# Nanobody replacements against a tetratricopeptide repeat protein

The target, a tetratricopeptide repeat protein from Gammaproteobacteria, or possibly one domain of it: MALIENLEAMLAQGKDSAMLRFGLGSAYFNERRYDEAIPHLRHCLTLDSGYTAAYKLLGRSLQKQGQPEEAYDVLQIGLEKALASGDKQIEREIRTFLKKNEA

The starting nanobody binder, numbered sequentially along its chain: QVQLQESGGGLVQAGGSLRLSCAASGRGVDLYGFGWFRQAPGKEREFVAAISASGRTTNYADSVKGRFTISRDNAKNTVYLQMNSLKPEDTAVYYCAATLFLSTRGRYDYWGQGTQVTVSS

The two are predicted to dock like this:
Amino acid sequence: MALIENLEAMLAQGKDSAMLRFGLGSAYFNERRYDEAIPHLRHCLTLDSGYTAAYKLLGRSLQKQGQPEEAYDVLQIGLEKALASGDKQIEREIRTFLKKNEA
Amino acid sequence: QVQLQESGGGLVQAGGSLRLSCAASGRGVDLYGFGWFRQAPGKEREFVAAISASGRTTNYADSVKGRFTISRDNAKNTVYLQMNSLKPEDTAVYYCAATLFLSTRGRYDYWGQGTQVTVSS
């Protein structure tokens, strides 16, 4: 776990940024540690509400944790943010997840 | 860093109506879901109603369903609780609370000071 340990060390040094929080969230997500990814992705969005990739990953993490109501809400807001910023890749990905969550 | 200010409480007769407001301020307030809680003297604080950050999901305690309506106006960063058909049992201090996105599960991170609602028979 060298990547996660390095990122956690940076956080402990006070380098708390949206990019670092997204990096931690992504690293935990890739290890399927969704309960640990979620707080970092939430914090990322409090630091930068326009971090569109974080909405996608947070929504996916919440879905994996059996929280489809919050996942749906997060993805709806993420879609609005992606549209506002012109992030067509994240917009398309979020629309796909929202369609999947409609059942 | 979200700050919450409730208003609209007061004395009302049973069967009457009252609308509570919660003015929210701070960074990213549009990302927050909101809840209303209440606490009567000598009782535990209880959930009343919640609305998600997107505004698309609402939840109500069984004791208030059909009588209370939660809503939000994101242009004013304000959440409302419309209380109709009030009963003496609704007498309590009402608190507004906020958390990121989800408002029906988990804990709420920010709380207002509360506003008193008194329903007389």
């Amino acid at each position: 776990m060298a990547l996660i340990e390095n990122l956690e060390a940076m956080l402990a040094q006070g380098k708390d940024s949206a990019m670092l929080r997204f990096g931690l969230g992504s690293a935990y997500f890739n290890e399927r540690r969704y309960d640990e990814a979620i707080p970092h992705l939430r914090h990322c969005l409090t630091l930068d509400s326009g971090y569109t990739a974080a909405y996608k990953l947070l929504g996916r993490s919440l879905q994996k944790q059996g929280q489809p109501e919050e996942a749906y809400d997060v993805l709806q807001i993420g879609l609005e943010k992606a549209l506002a910023s012109g992030d067509k890749q994240i917009e398309r990905e979020i629309r796909t997840f929202l369609k999947k969550n409609e059942a | 860093q979200v700050q919450l200010q409730e208003s609209g409480g007061g004395l009302v007769q049973a069967g009457g109506s009252l609308r509570l407001s919660c003015a929210a301020s701070g960074r990213g307030v549009d990302l927050y879901g909101f809840g209303w809680f209440r606490q009567a003297p000598g009782k535990e604080r209880e959930f009343v109603a919640a609305i998600s950050a997107s505004g698309r999901t609402t939840n109500y305690a069984d004791s208030v369903k059909g009588r209370f309506t939660i809503s939000r106006d994101n242009a004013k960063n304000t959440v409302y609780l419309q209380m109709n058909s009030l009963k003496p049992e609704d007498t309590a201090v009402y608190y507004c609370a906020a958390t990121l996105f989800l408002s029906t599960r988990g804990r709420y991170d920010y709380w207002g000071q509360g506003t008193q609602v008194t329903v007389s028979s």

Every structure and binding outcome here is computed, and none has been measured.

## Step 1

Do binder replacements Ser52 to Asp and Ser54 to Pro undermine what the parent, here the starting design, does well?

Result: Yes, predicted binding weakens, and no reliable pose emerges. Both CDR2 serines hydrogen-bond to target Asp73 in the parent. Aspartate probably repels that carboxylate, while proline has neither a hydroxyl nor a backbone NH to offer it.

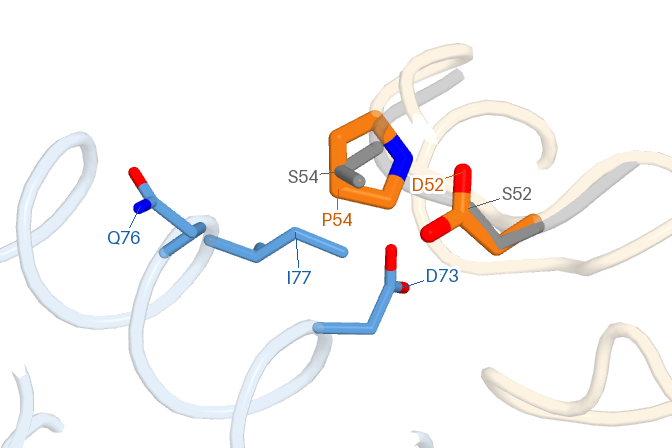
Ser52 to Asp and Ser54 to Pro, overlaid on the parent's pose near target Asp73 and Ile77, with old side chains gray, new ones orange and target residues blue. In every panel, a dashed line is a polar contact in that particular model; the discussion ignores those that don't recur across predictions.

## Step 2

Are binder replacements Ser54 to Glu and Arg56 to Ala likely to reinforce the interaction?

Result: No, it is predicted to suffer badly, leaving the pose uncertain. Glutamate would bring negative charge beside target Asp73, and alanine cannot reproduce Arg56's hydrogen bond to target Gln76. Either could be responsible.

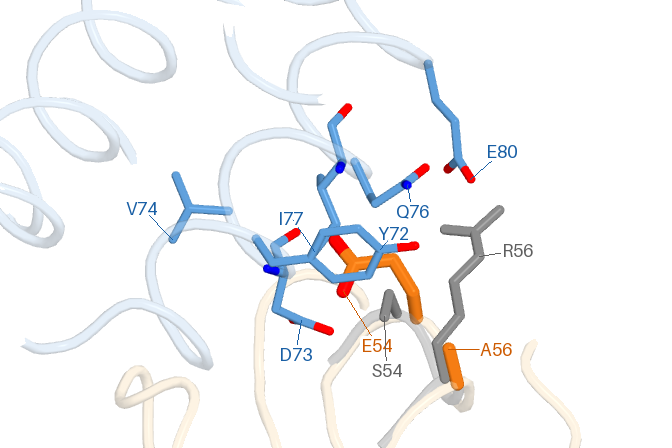
Ser54 to Glu and Arg56 to Ala, overlaid on the parent's pose near target Asp73 and Gln76.

## Step 3

Does changing binder Leu100 to Ser and Leu102 to Pro improve binding?

Result: No, predicted binding worsens, without a dependable pose. In the parent's CDR3, Leu100 rests against target Arg42 and Thr46, while Leu102 only grazes target Glu70. Serine offers less nonpolar surface, and proline may distort the loop.

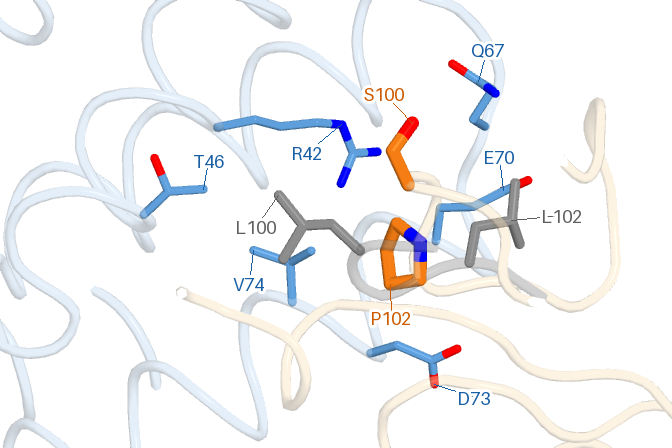
Leu100 to Ser and Leu102 to Pro near target Arg42, Thr46 and Glu70.

## Step 4

Suppose binder Ser52 goes to Lys and Leu100 to Phe. What happens to binding?

Result: Predicted binding decreases, and the binder cannot be placed reliably. Lysine complements target Asp73 in charge but may be too long for the serine's spot. Phenylalanine might also crowd target Arg42 and Thr46.

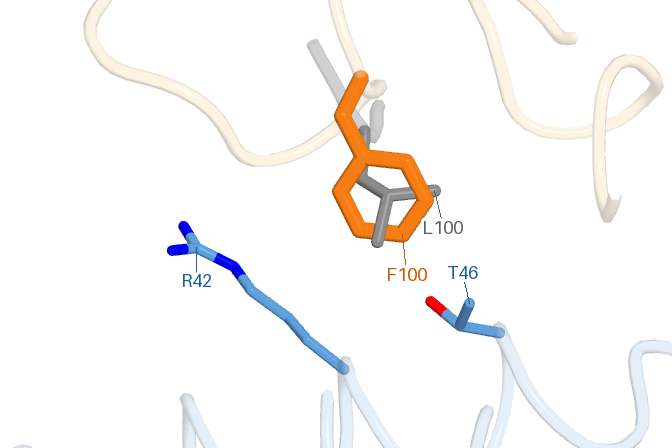
Leu100 to Phe beside target Arg42 and Thr46.

## Step 5

How do binder replacements Asp30 to Glu and Ala53 to Gly look for binding?

Result: Promising: predicted binding improves, and this becomes the parent. In CDR1, Glu30 keeps the salt bridge to target Lys81 and adds a hydrogen bond to target Ser49, plausibly through its longer reach. Gly53 preserves the backbone hydrogen bond to target Asp73.

Elsewhere, binder Leu102 gains contact with target Glu69, while binder Leu100 and Phe101 lose touch with target Thr46 and Glu70, respectively. Neither replacement can be credited alone.

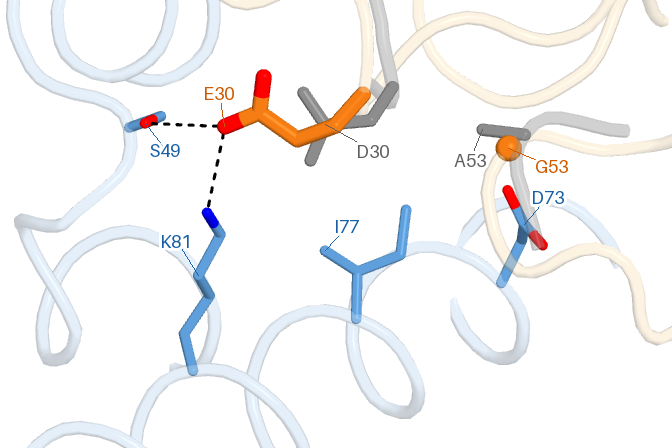
Asp30 to Glu and Ala53 to Gly with target Ser49, Asp73 and Lys81.

## Step 6

Does changing binder Tyr32 to Ala and Phe101 to Pro undermine the parent's strengths?

Result: Yes, predicted binding falls sharply, with no trustworthy pose. The parent's Phe101 sits against a hydrophobic patch of target Leu45, Tyr55, Leu58, Val74 and Ile77, which proline is unlikely to cover. Tyr32 has no consistent target contact but might support the binder's loops.

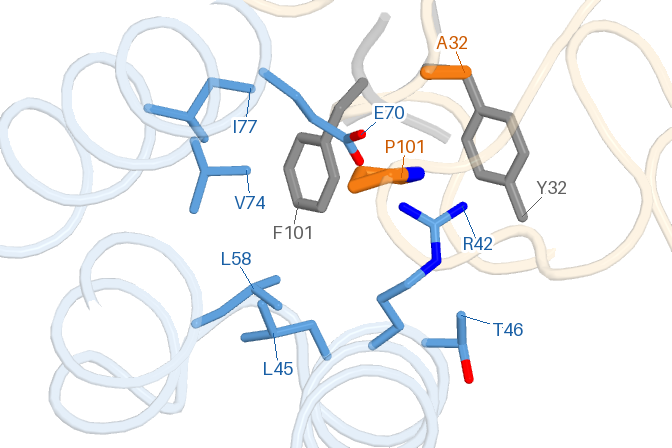
Tyr32 to Ala and Phe101 to Pro, overlaid on the parent's pose near target Leu45, Leu58 and Val74.

## Step 7

Is changing binder Arg27 to His likely to reinforce the interaction?

Result: No, it is predicted to weaken. Arg27 in CDR1 only brushes target Thr46 and Leu47, whereas histidine hydrogen-bonds to both backbones and leans on Leu47. Binder Leu100 and Phe101 also recover their contacts with target Thr46 and Glu70. These gains leave the decline unexplained.

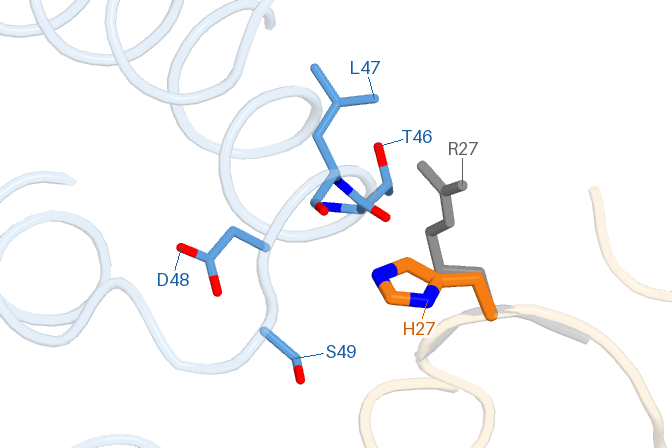
Arg27 to His beside target Thr46 and Leu47.

## Step 8

Does changing binder Ser54 to Val and Leu100 to Phe improve binding?

Result: No, predicted binding is much worse, and the pose is unresolved. Valine lacks the hydroxyl that bonds to target Asp73, and phenylalanine adds bulk beside target Arg42. Leu100 to Phe also features in step 4, but its separate effect is unknown.

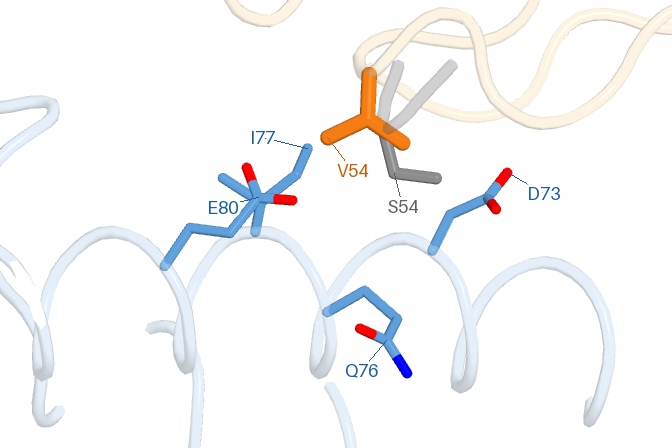
Ser54 to Val near target Asp73 and Ile77.

## Step 9

What happens to binding if binder Leu31 goes to Val and Phe101 to Ile?

Result: Predicted binding drops steeply, and no convincing pose remains. The parent's Leu31 touches target Ser49 and Tyr55, beside the patch under Phe101. Both replacements are hydrophobic but smaller, so they may leave this surface underfilled.

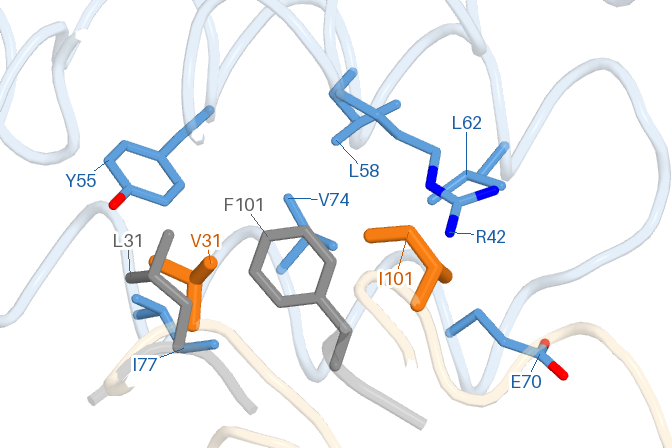
Leu31 to Val and Phe101 to Ile near target Tyr55, Leu58 and Ile77.

## Step 10

How does changing binder Leu31 to Ile look for binding?

Result: Favorable: predicted binding improves, and Ile31 is carried forward. It still touches target Ser49 but trades target Tyr55 for Ile77, while binder Leu100 regains target Thr46. The two side chains are isomers, so isoleucine's branch nearer the backbone probably fits better here.

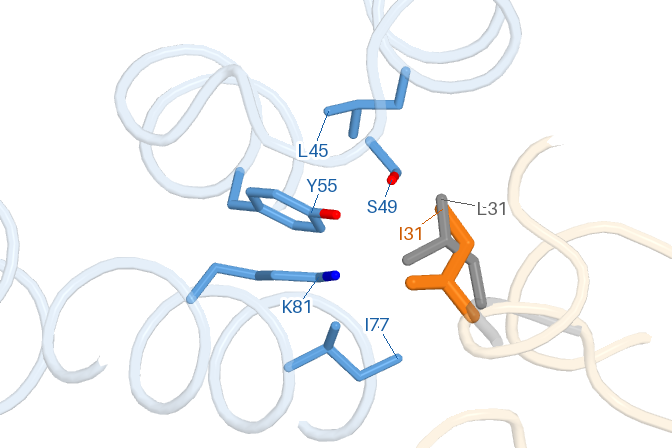
Leu31 to Ile among target Ser49, Tyr55 and Ile77.

## Step 11

Does changing binder Ile31 to Leu and Phe101 to Gln undermine what the parent does well?

Result: Yes, severely, by prediction, and the pose becomes unreliable. Position 31 reverts to the less favored isomer, while a polar amide replaces the ring on the target's hydrophobic patch. Both may contribute.

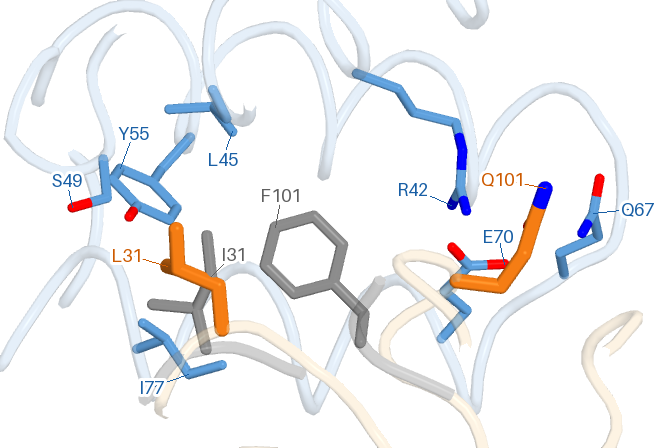
Ile31 to Leu and Phe101 to Gln, overlaid on the parent's pose near target Leu45, Tyr55 and Ile77.

## Step 12

Are binder replacements Leu102 to Tyr and Thr104 to Arg likely to reinforce the interaction?

Result: Yes, it is predicted to strengthen, and both join the parent. Leu102 touches target Glu69 and Glu70, whereas tyrosine lies against target Asp73. Thr104 has no lasting contact, but arginine reaches target Glu69 and forms a salt bridge. Positive charge plausibly suits this acidic helix, though the two contributions cannot be separated.

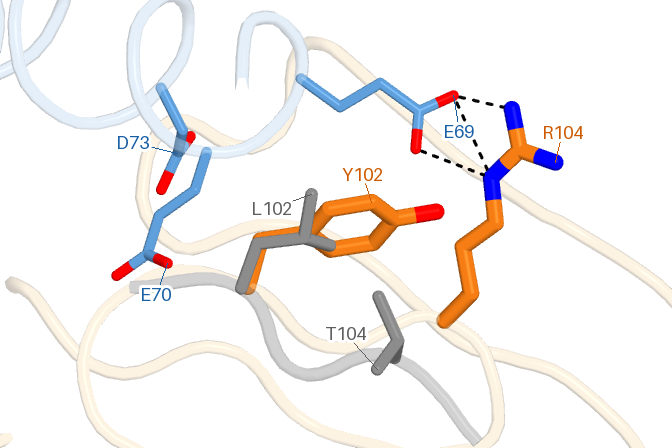
Leu102 to Tyr and Thr104 to Arg beside target Glu69, Glu70 and Asp73.

## Step 13

Does changing binder Ile31 to Leu and Thr99 to Leu improve binding?

Result: No, predicted binding is far worse. Leu31 keeps target Ser49 and picks up Leu45 and Tyr55, but loses Ile77. Neither residue at binder position 99 contacts the target consistently. Binder Ser52 and Tyr102 also stop nestling against target Asp73, suggesting a subtle shift in fit.

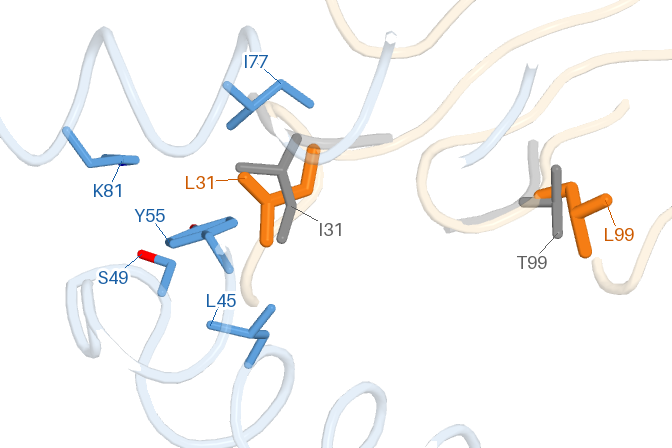
Ile31 to Leu and Thr99 to Leu, with target Leu45, Ser49, Tyr55 and Ile77.

## Step 14

Suppose binder Arg27 goes to Val and Phe101 to Lys. What happens to binding?

Result: Predicted binding decreases greatly, with no credible pose. Lysine would put a charge into the hydrophobic patch around target Leu58 and Val74, a likely penalty. Arg27 only skims the target, yet step 7 suggests that replacing it could matter too.

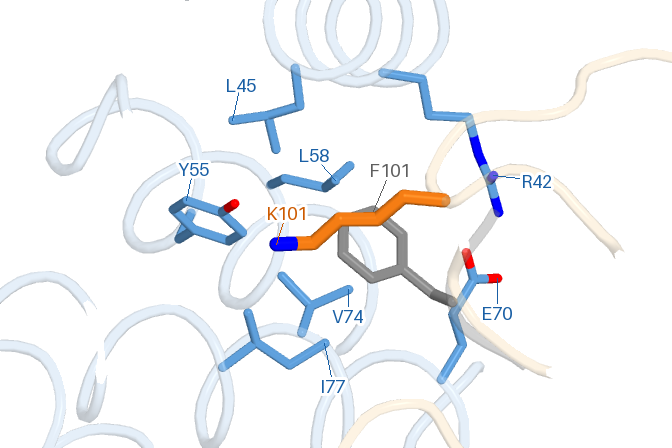
Phe101 to Lys, overlaid on the parent's pose near target Leu45, Leu58 and Val74.

## Step 15

How do binder replacements Arg27 to Thr and Gly53 to Asn look for binding?

Result: Very poor: predicted binding deteriorates markedly, and the pose is in doubt. The parent's Gly53 bonds to target Asp73 through its backbone, and asparagine may crowd that close approach. Losing Arg27 is another possible cause.

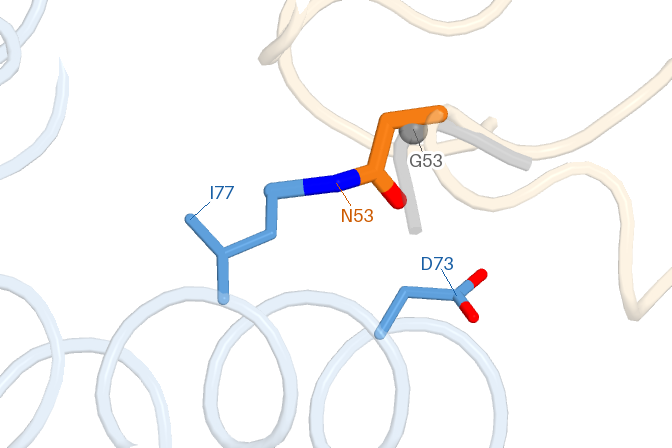
Gly53 to Asn near target Asp73 and Ile77.

## Step 16

Does changing binder Ile31 to Leu alone undermine the parent's strengths?

Result: Yes, predicted binding is much weaker. Leucine retains target Ser49 but loses Ile77, supporting the inference that isoleucine's shape fits better. This reversal could by itself account for the losses in steps 11 and 13.

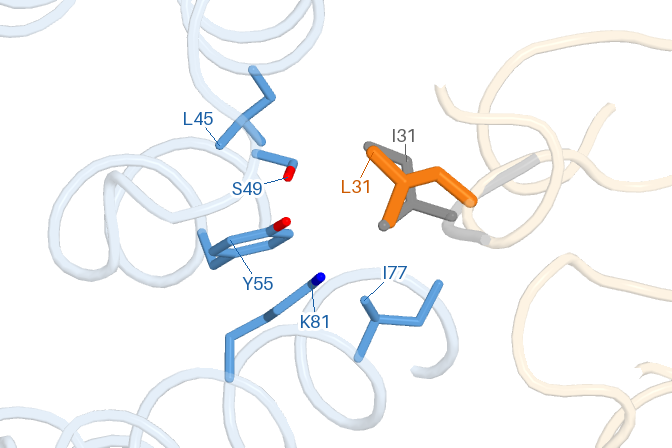
Ile31 to Leu near target Ser49 and Ile77.

## Step 17

Is changing binder Phe101 to Met likely to reinforce the interaction?

Result: No, it is predicted to weaken greatly. Methionine still reaches target Leu45, Leu58, Val74 and Ile77, but not Tyr55. Hydrophobicity alone seems insufficient, and the patch probably favors a broad, rigid aromatic ring.

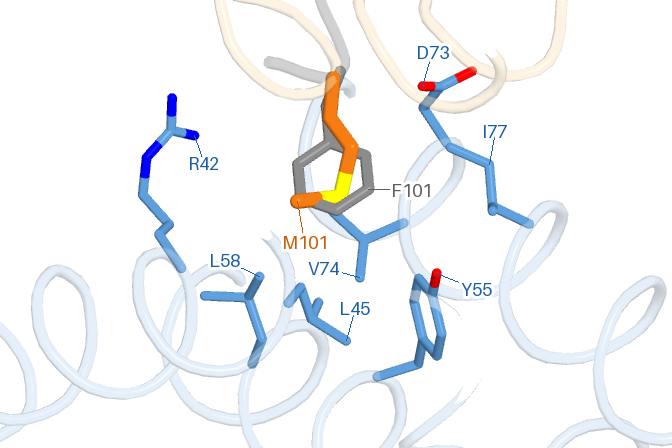
Phe101 to Met among target Leu45, Tyr55, Leu58, Val74 and Ile77.

## Step 18

Does changing binder Tyr32 to Ala and Arg56 to Asn improve binding?

Result: No, predicted binding is far worse, with no settled pose. The parent's Arg56 lies along target Tyr72 and Gln76, hydrogen-bonds to Gln76 and forms a salt bridge with Glu80. Asparagine lacks that reach and charge. Tyr32 only grazes target Thr46, but its removal may also contribute.

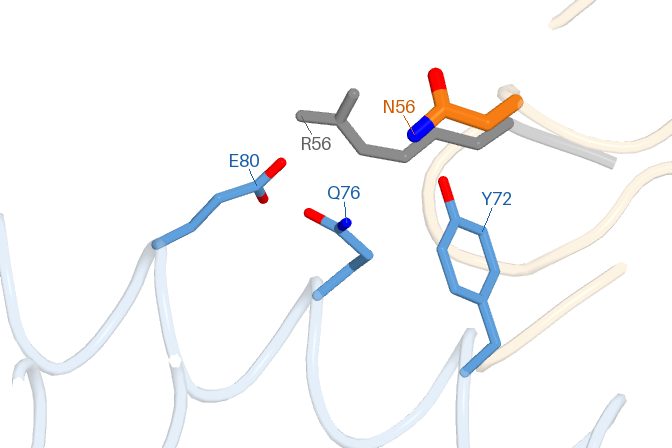
Arg56 to Asn, overlaid on the parent's pose near target Tyr72, Gln76 and Glu80.

## What this target wants from a binder

The best design comes from step 12 and carries Asp30 to Glu, Leu31 to Ile, Ala53 to Gly, Leu102 to Tyr and Thr104 to Arg. It has a confidently modelled interface and is predicted to bind far better than the starting design.

Its sequence: QVQLQESGGGLVQAGGSLRLSCAASGRGVEIYGFGWFRQAPGKEREFVAAISGSGRTTNYADSVKGRFTISRDNAKNTVYLQMNSLKPEDTAVYYCAATLFYSRRGRYDYWGQGTQVTVSS

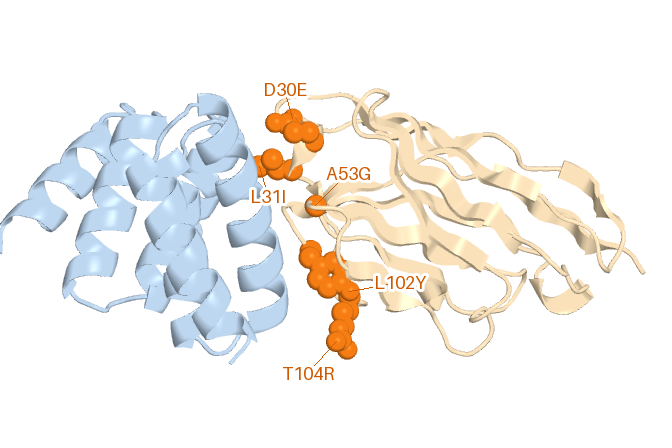
The final complex, with the target pale blue, the binder pale orange and side chains that differ from the start as orange spheres.

The predictions favor binder Phe101 on the target's hydrophobic patch of Leu45, Tyr55, Leu58, Val74 and Ile77, with binder Ile31 alongside at Ile77. Single replacements support both choices.

They also favor small binder residues around target Asp73, where Ser52, Gly53 and Ser54 supply hydrogen bonds. Complementary charges surround this core: binder Glu30 pairs with target Lys81, binder Arg56 with target Glu80, and binder Arg104 with target Glu69. Binder Leu100 covers target Arg42 and Thr46, and binder Tyr102 rests on target Asp73. These preferences are less certain because the positions change only in pairs.

The predictions argue against replacing binder Phe101 with a nonaromatic residue, returning to Leu31, shortening Arg56, or putting acidic or larger side chains at binder positions 52 to 54. They also favor keeping binder Arg27, where histidine adds contacts yet lowers predicted binding.